# Mutating a minibinder against 6-carboxy-5,6,7,8-tetrahydropterin synthase

The target was bacterial 6-carboxy-5,6,7,8-tetrahydropterin synthase, or possibly one domain of it.

Target sequence: MIHLVRKVQFCAAHRLHTDKLSIEENKRVYGICNNENGHGHNYELEVTIAGEVDPITGMVMDLKELKEIIEKEIVDKVDHKNLNFDVDFLEGLVPTAEVVTMKFWEILEDKIPHGKLYRIRLWESSNNVVEFYGN

Starting minibinder, 92 residues: SKELAKKIMKSAKKTLEENRSLFTDEEFDEIYSVAEELLEGVDEETAKKGIKAAKRLDKLRKEHGGNDDLTFIVIEFYAFLRRNGYADLVNQ

Co-folded model of the target and the binder:
Amino acid sequence: MIHLVRKVQFCAAHRLHTDKLSIEENKRVYGICNNENGHGHNYELEVTIAGEVDPITGMVMDLKELKEIIEKEIVDKVDHKNLNFDVDFLEGLVPTAEVVTMKFWEILEDKIPHGKLYRIRLWESSNNVVEFYGN
Amino acid sequence: SKELAKKIMKSAKKTLEENRSLFTDEEFDEIYSVAEELLEGVDEETAKKGIKAAKRLDKLRKEHGGNDDLTFIVIEFYAFLRRNGYADLVNQ
Repeated sequence: MIHLVRKVQFCAAHRLHTDKLSIEENKRVYGICNNENGHGHNYELEVTIAGEVDPITGMVMDLKELKEIIEKEIVDKVDHKNLNFDVDFLEGLVPTAEVVTMKFWEILEDKIPHGKLYRIRLWESSNNVVEFYGN
Repeated sequence: SKELAKKIMKSAKKTLEENRSLFTDEEFDEIYSVAEELLEGVDEETAKKGIKAAKRLDKLRKEHGGNDDLTFIVIEFYAFLRRNGYADLVNQ
């Protein structure tokens, strides 16, 4: 079993807030991420495909095709965007790193033509990563 | 809404002021004046100025290692323009 890994970068802005909590609860739960004006992050996205090497081609999957899928389905939709109101698949959701990562999985899962989506990792900063294996 | 768009640009201006030290006097004055023009009204000419300012800010953001406040300002310039009907111009 071989793991192919593609990394891409994008930037986005968000505010963490829910009407399901009081003003004080939002401030306590989200801290500085609840700032009414919002804030920006420089995200790093890692997509891992697991599969076997095709004995004819020597590939698990074409890396150029993987790049194009990630750009079309994810990066073009979130890059330089405000996640609270410029991204259709996040409408009505609190755009935490966890929620964003789970939505990326949901979008990509059925779009991998060879091999299988194994893991997504999303960094909001160099120190913090969210991992998701789809289960 | 127009009220949301004005809040967006006012927030970008405040963040510019808070990060004044990242700019030369010329850079700050040029970018800040574009933000003020956008708040007064948006047409195709001022939208193009907004995009030029955002691209200049994006270059500065990259030079400062992806500074979060500069990232926010860039995105808010683009968000403002999208809210004012210039999404197609932004996406070029």

The target site combined strand residues C11 to A13 and H39 to N42 with loop residues N37, G38, H80 to N82, F85 and D86. The binder met it mainly through helix 4, assisted by helices 1 and 3 and a loop. All structures and binding effects here were computed, not measured.

Each trial mutated the incumbent, the best design so far, and was compared with it.

## Trial 1: I75->N

Binder I75, on helix 4, lay against target C11, A12, A13, H80, K81 and N82. The predicted affinity with I75->N showed a steep decline from the incumbent, and the mutation was dropped. The binder could no longer be placed reliably. Burying a polar amide here probably cost more in lost hydration than it recovered.

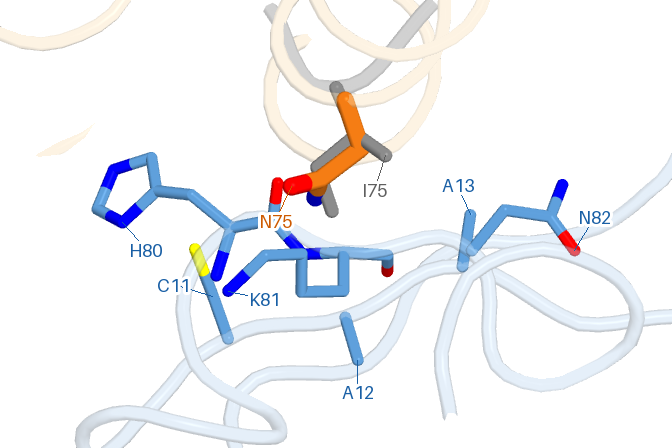
I75->N, with the old side chain in gray, the new one in orange, and target C11, A12, A13, H80, K81 and N82 in blue. Throughout, dashed lines are the polar contacts of just the one model drawn; only those that persist from model to model count as bonds in the text.

## Trial 2: Y78->T

Binder Y78, on helix 4, rested against target H80. Given Y78->T, the model expected diminished binding, so tyrosine stayed. Threonine only grazed H80, and binder D58, I75 and R83 lost packing against target H80, N82 and F85, respectively. The long aromatic side chain may have helped seat the binder along this loop.

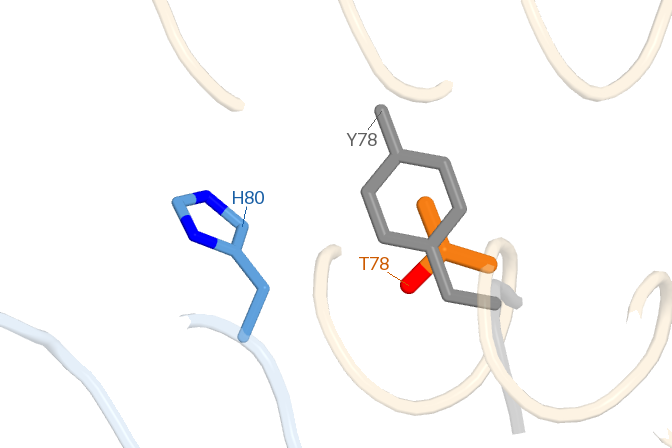
Y78->T beside target H80.

## Trial 3: N67->Y

Binder N67, in the loop before helix 4, made marginal contact with target N42. N67->Y was of note for impairing predicted binding, and was set aside. Tyrosine found no lasting partner on the target, and the contacts offered little explanation for the decline.

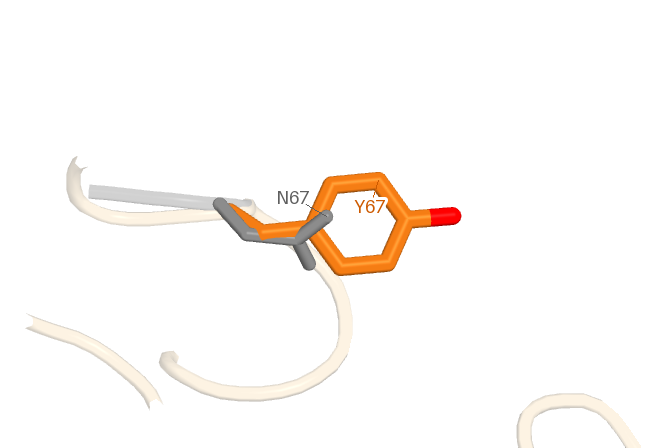
N67->Y, with no target residue near enough to be drawn.

## Trial 4: T71->Y

Binder T71, on helix 4, fitted against target C11 and G40 and hydrogen-bonded to N42. With T71->Y, computed affinity fell far below the incumbent's, so threonine remained. No dependable bound arrangement emerged. The ring was probably too large for a position so near the target's strands.

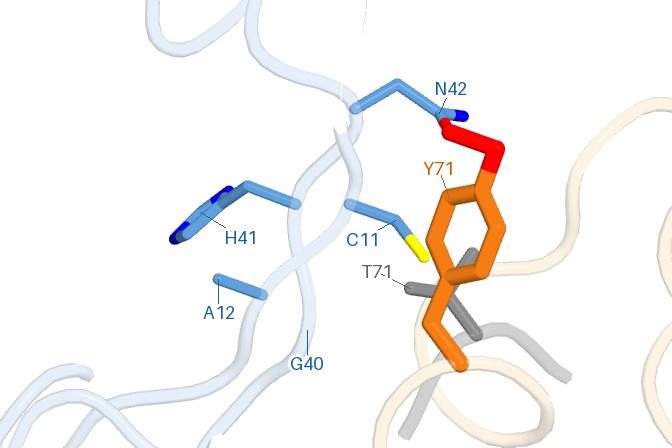
T71->Y among target C11, A12, G40, H41 and N42.

## Trial 5: S11->L

Binder S11, on helix 1, touched target N37. For S11->L, the model anticipated weaker binding, and the incumbent stood. Leucine still touched N37, and binder R61 gained packing against target C11, so lost contacts did not explain the result. A bulky side chain may have fitted poorly beside this polar loop.

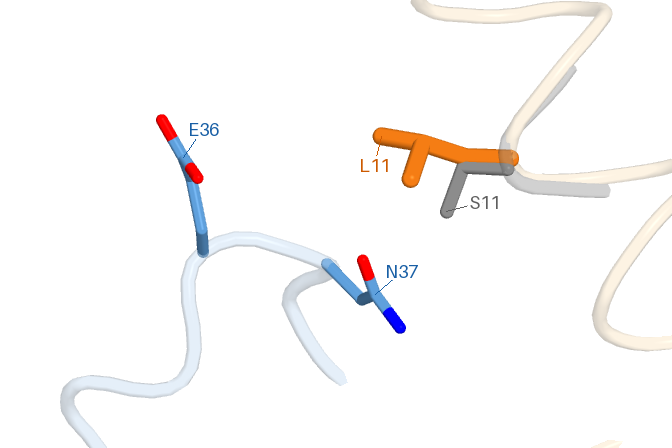
S11->L near target E36 and N37.

## Trial 6: R82->L

Binder R82, on helix 4, lay against target K81, bringing positive charges together. R82->L merited a note for leaving predicted binding about the same, and was not adopted. Leucine kept the K81 contact, while binder T15 gained a hydrogen bond to target N37. The charge repulsion was apparently minor, or its removal was offset by another cost.

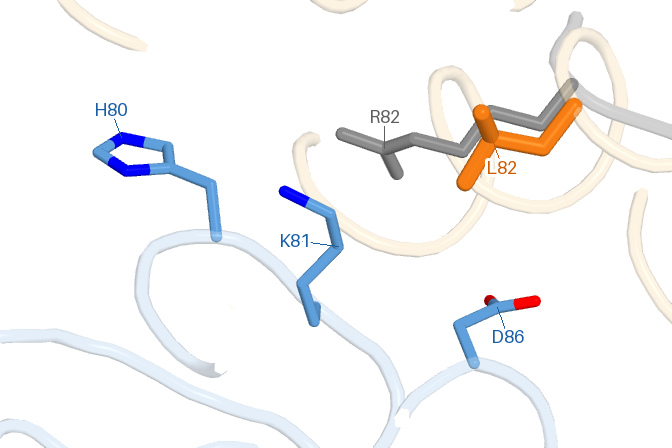
R82->L with target H80, K81 and D86.

## Trial 7: K6->R

Binder K6, on helix 1, had no persistent contact with the target. Predicted affinity with K6->R showed no real departure from the incumbent, which was retained. Arginine also stayed off the interface and preserved the charge, likely explaining the result.

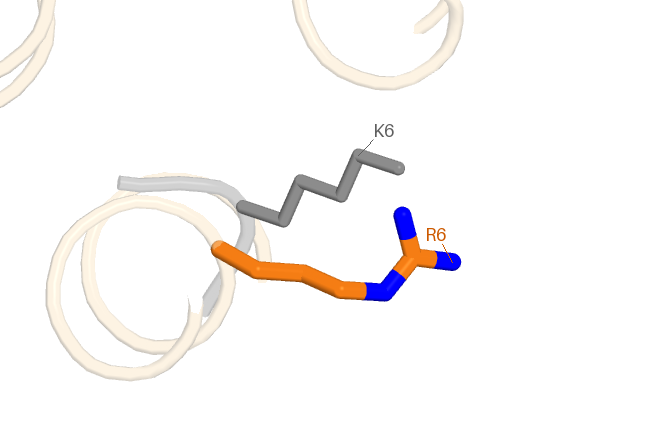
K6->R, with no target residue within drawing range.

## Trial 8: D58->N

Binder D58, on helix 3, both hydrogen-bonded to and packed against target H80. Given D58->N, binding was expected to weaken, so aspartate stayed. Asparagine kept the hydrogen bond but lost the packing, and binder I75 lost its packing with target N82. A charged carboxylate may have suited the histidine better than a neutral amide did.

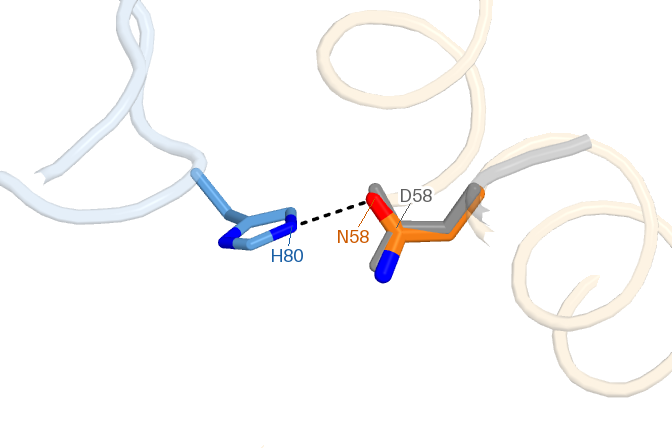
D58->N beside target H80.

## Trial 9: I75->V

Binder I75 sat between target C11 to A13 and H80 to N82. I75->V was of note for improving predicted binding, and the variant became the incumbent. Valine retained all those contacts except C11, which binder R61 picked up. Binder K7 also reached target E36, and binder D68 hydrogen-bonded to target N42. Taken with the asparagine result, this suggested a tight space that favored a compact nonpolar side chain.

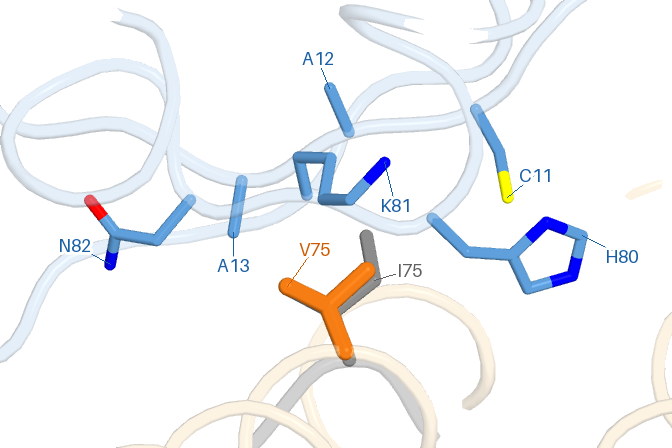
I75->V among target C11, A12, A13, H80, K81 and N82.

## Trial 10: R83->Q

In the new incumbent, binder R83 on helix 4 leaned on target F85. With R83->Q, computed affinity improved, and the mutation was carried forward. Glutamine scarcely reached F85, but binder I8 now packed there, binder F72 met target A13, and binder T15 hydrogen-bonded to target N37. Binder K7 lost its packing and salt bridge with target E36. The shorter, neutral residue may have let helices 1 and 4 settle more favorably.

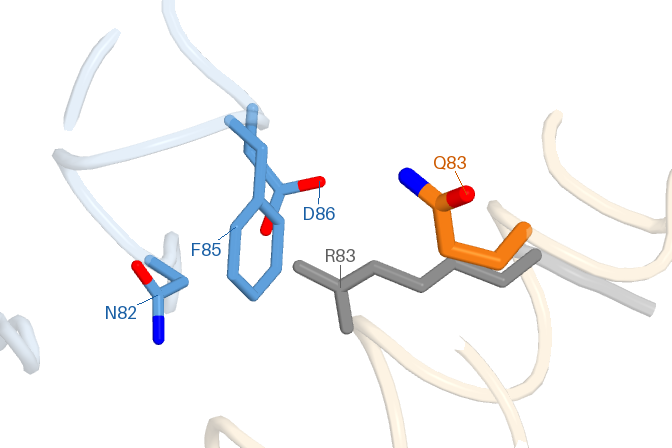
R83->Q with target N82, F85 and D86.

## Trial 11: S11->G/E27->D

Binder S11 now hydrogen-bonded to target N37, while binder E27, on helix 2, had no regular target partner. Given S11->G/E27->D, the model expected essentially unaltered binding, and neither was kept. Glycine only brushed N37, binder D27 stayed off the interface, and binder K7 regained its packing and salt bridge with target E36. These changes may have balanced, though the mutations were not tested separately.

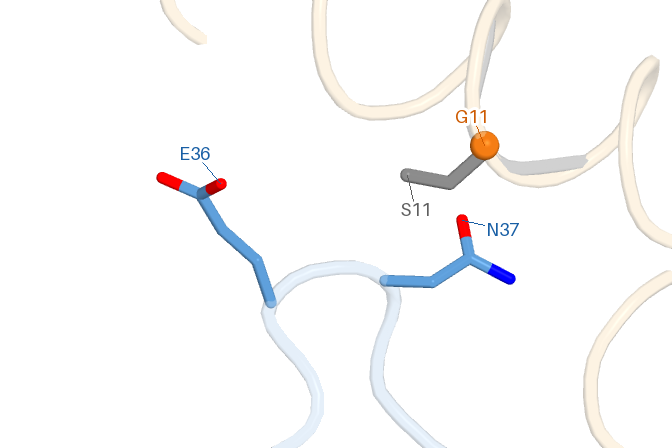
S11->G near target E36 and N37.

## Trial 12: D68->E/A79->S

On binder helix 4, D68 lay against target G40 and hydrogen-bonded to target N42, while binder A79 skimmed target N82, F85 and D86. D68->E/A79->S merited a note for strengthening predicted binding, and both entered the incumbent.

Binder E68 packed against target G40 and H41 and hydrogen-bonded to H41. Binder S79 and Q83 each gained a hydrogen bond to target D86, while binder R82 lost a salt bridge to it and binder R61 left target C11. Glutamate's extra reach and serine's small hydroxyl were both plausible contributors, but neither could be credited alone.

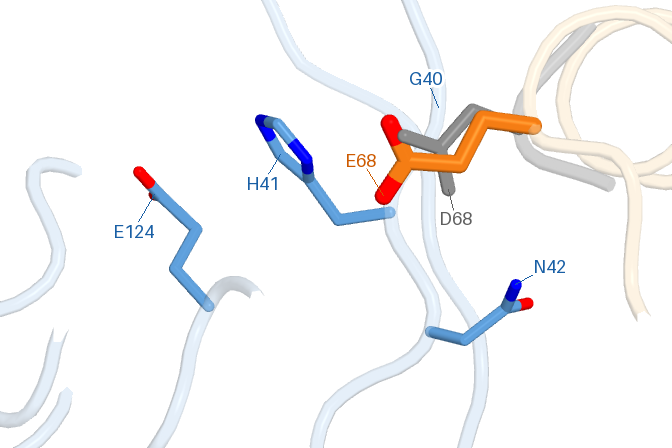
D68->E with target G40, H41, N42 and E124.

## Trial 13: S11->K/F72->Q

Binder S11 touched target N37 and hydrogen-bonded to its backbone and side chain. Binder F72, on helix 4, covered target A13, N37, G38 and H39. Predicted affinity with S11->K/F72->Q dropped sharply, and the pair was discarded.

Lysine touched target N37 and hydrogen-bonded to the backbone of target E36. Glutamine bonded to the N37 backbone but packed only against G38. Binder T15, E76 and Q83 lost hydrogen bonds to target N37, N82 and D86, respectively. Loss of the ring, added bulk at binder position 11, or both could have been responsible.

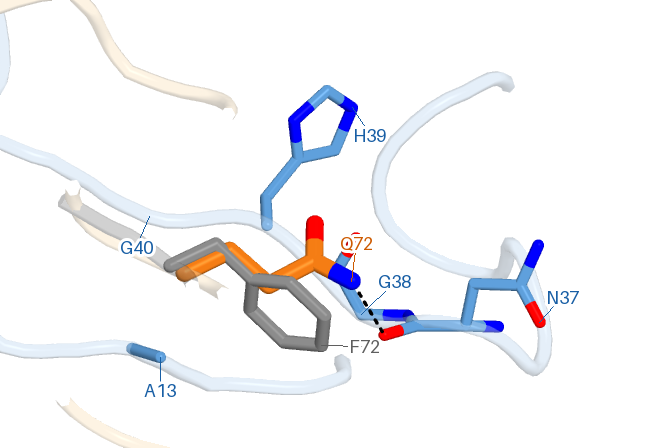
F72->Q with target A13, N37, G38, H39 and G40.

## Trial 14: E76->Q

Binder E76, on helix 4, hydrogen-bonded to target N82. For E76->Q, the model anticipated much the same binding, so glutamate remained. Glutamine preserved that bond, although binder S11 lost its hydrogen bonds to target N37. The N82 contact apparently did not require a negative charge.

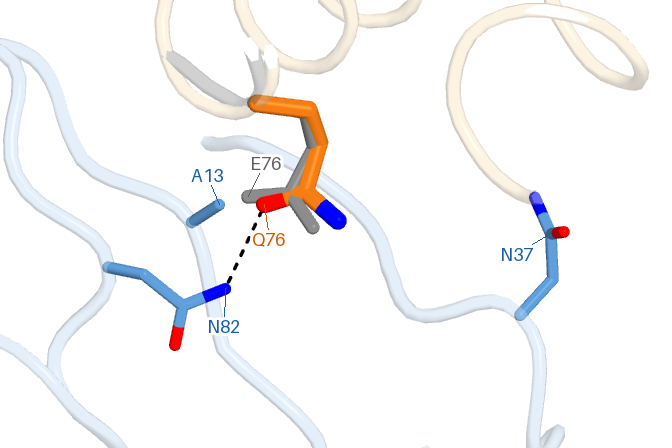
E76->Q near target A13, N37 and N82.

## Trial 15: G66->L

Binder G66, in the loop, hydrogen-bonded through its backbone to target N42. G66->L was of note for leaving predicted binding roughly level, and was not kept. The bond survived, and binder R61 gained contact with target C11. The position probably tolerated leucine because its interaction used the main chain.

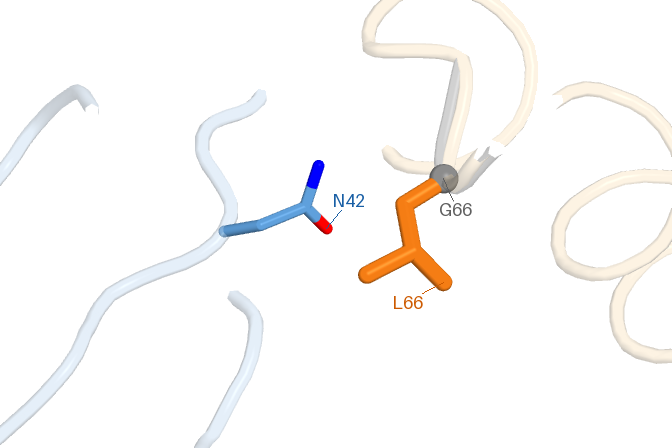
G66->L beside target N42.

## Trial 16: S79->R

Binder S79 hydrogen-bonded to target D86. With S79->R, computed affinity showed a large decline, and serine stayed. Arginine lay across target N82, F85 and D86 without that bond. Binder L4 and I8 came away from target F85, and binder S11 lost its bond to the target N37 backbone. Binder R61 regained target C11, and binder R82 its salt bridge to target D86. Arginine's bulk probably displaced helix 1, outweighing any attraction to the aspartate.

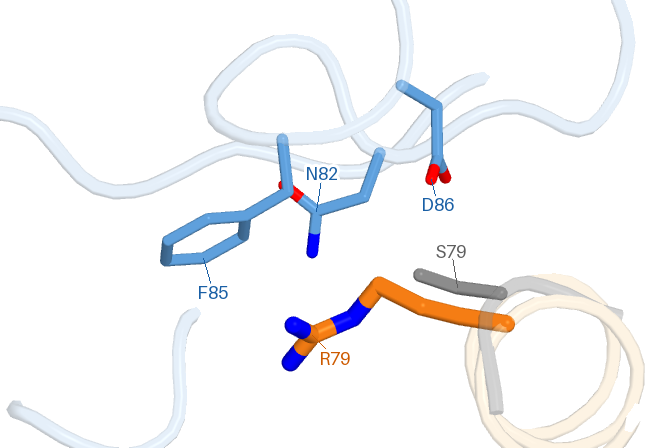
S79->R with target N82, F85 and D86.

## Trial 17: R61->T/E76->Y

Binder R61, on helix 3, hydrogen-bonded to target N42, as binder E76 did to target N82. Given R61->T/E76->Y, the model expected greatly diminished binding, and the incumbent stood.

Threonine had no stable target contact, while tyrosine kept the N82 bond and touched target A13. Binder I8 and T71 lost packing against target F85 and G40, respectively, and binder S11 lost its bond to the target N37 backbone, though binder R82 paired again with target D86. Either the missing arginine or crowding by tyrosine might have unsettled the interface; the trial could not separate them.

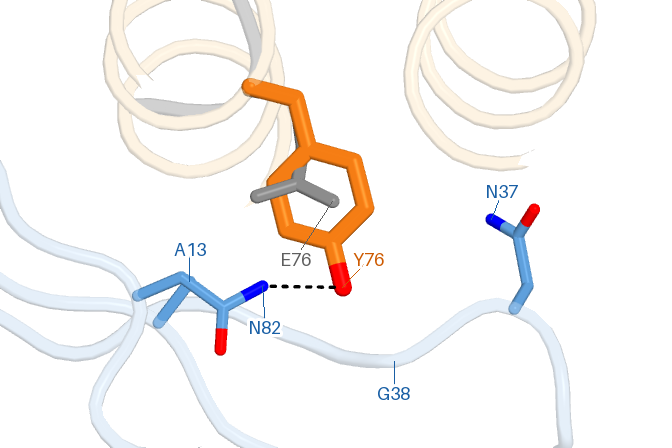
E76->Y near target A13, N37, G38 and N82.

## Trial 18: F72->L

Binder F72 spanned target A13, N37, G38 and H39. F72->L merited a note for weakening predicted binding, and was dropped. Leucine reached only G38 and H39, and binder S11 and T15 lost their hydrogen bonds to target N37. Hydrophobicity alone seemed insufficient: the broad ring probably both covered the patch and supported the neighboring polar contacts.

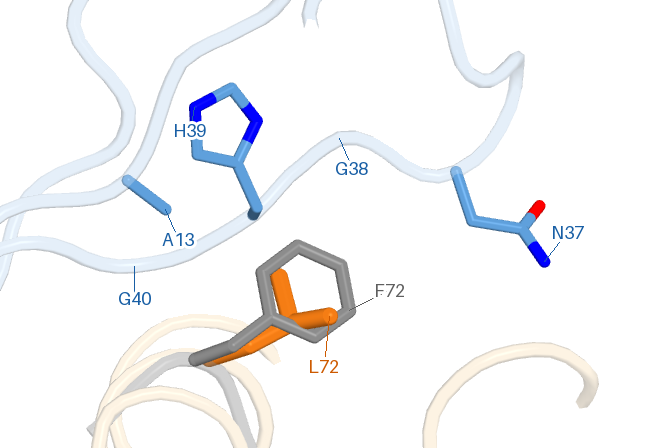
F72->L with target A13, N37, G38, H39 and G40.

## The final design

The best design carried D68->E/I75->V/A79->S/R83->Q. It was predicted to bind far better than the start, with a confidently modelled interface.

Final sequence: SKELAKKIMKSAKKTLEENRSLFTDEEFDEIYSVAEELLEGVDEETAKKGIKAAKRLDKLRKEHGGNEDLTFIVVEFYSFLRQNGYADLVNQ

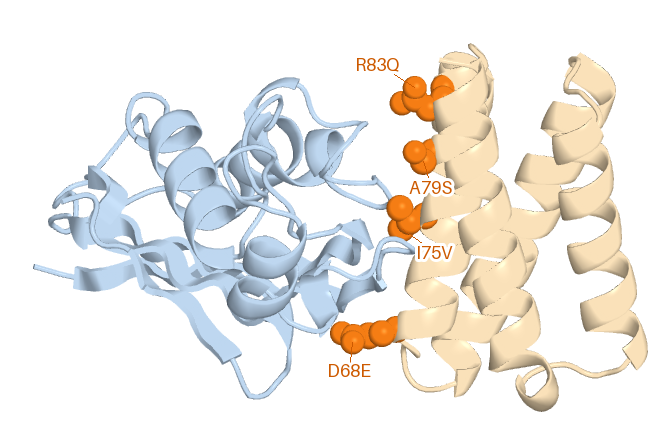
The whole final complex, with the target in pale blue, the binder in pale orange and side chains that differ from the start as orange spheres.

## What this target wants from a binder

The predictions favored a closely fitting helix 4. Binder T71 supplied a small polar side chain by target C11, G40 and N42, and binder V75 a compact nonpolar one between target A12, A13 and the H80 loop. Aromatic rings were preferred at binder 72, over target A13 and N37 to H39, and at binder 78, against target H80.

Around this core, the favored design used hydrogen bonds: binder D58 to target H80, binder R61 and the G66 backbone to target N42, binder E68 to target H41, binder E76 to target N82, and binder S79 and Q83 to target D86. The gain from E68 and S79 was shown only as a pair. On helix 1, binder L4 and I8 covered target F85, while binder S11 and T15 bonded to target N37.

The predictions argued against bulk at binder 11, 71 and 79, asparagine at 58 or 75, tyrosine at 67, and removal of either core ring. The substitutions tried alone at binder 6, 66, 76 and 82 made little difference. Overall, they favored modest adjustments of size and reach over large new side chains in the interface.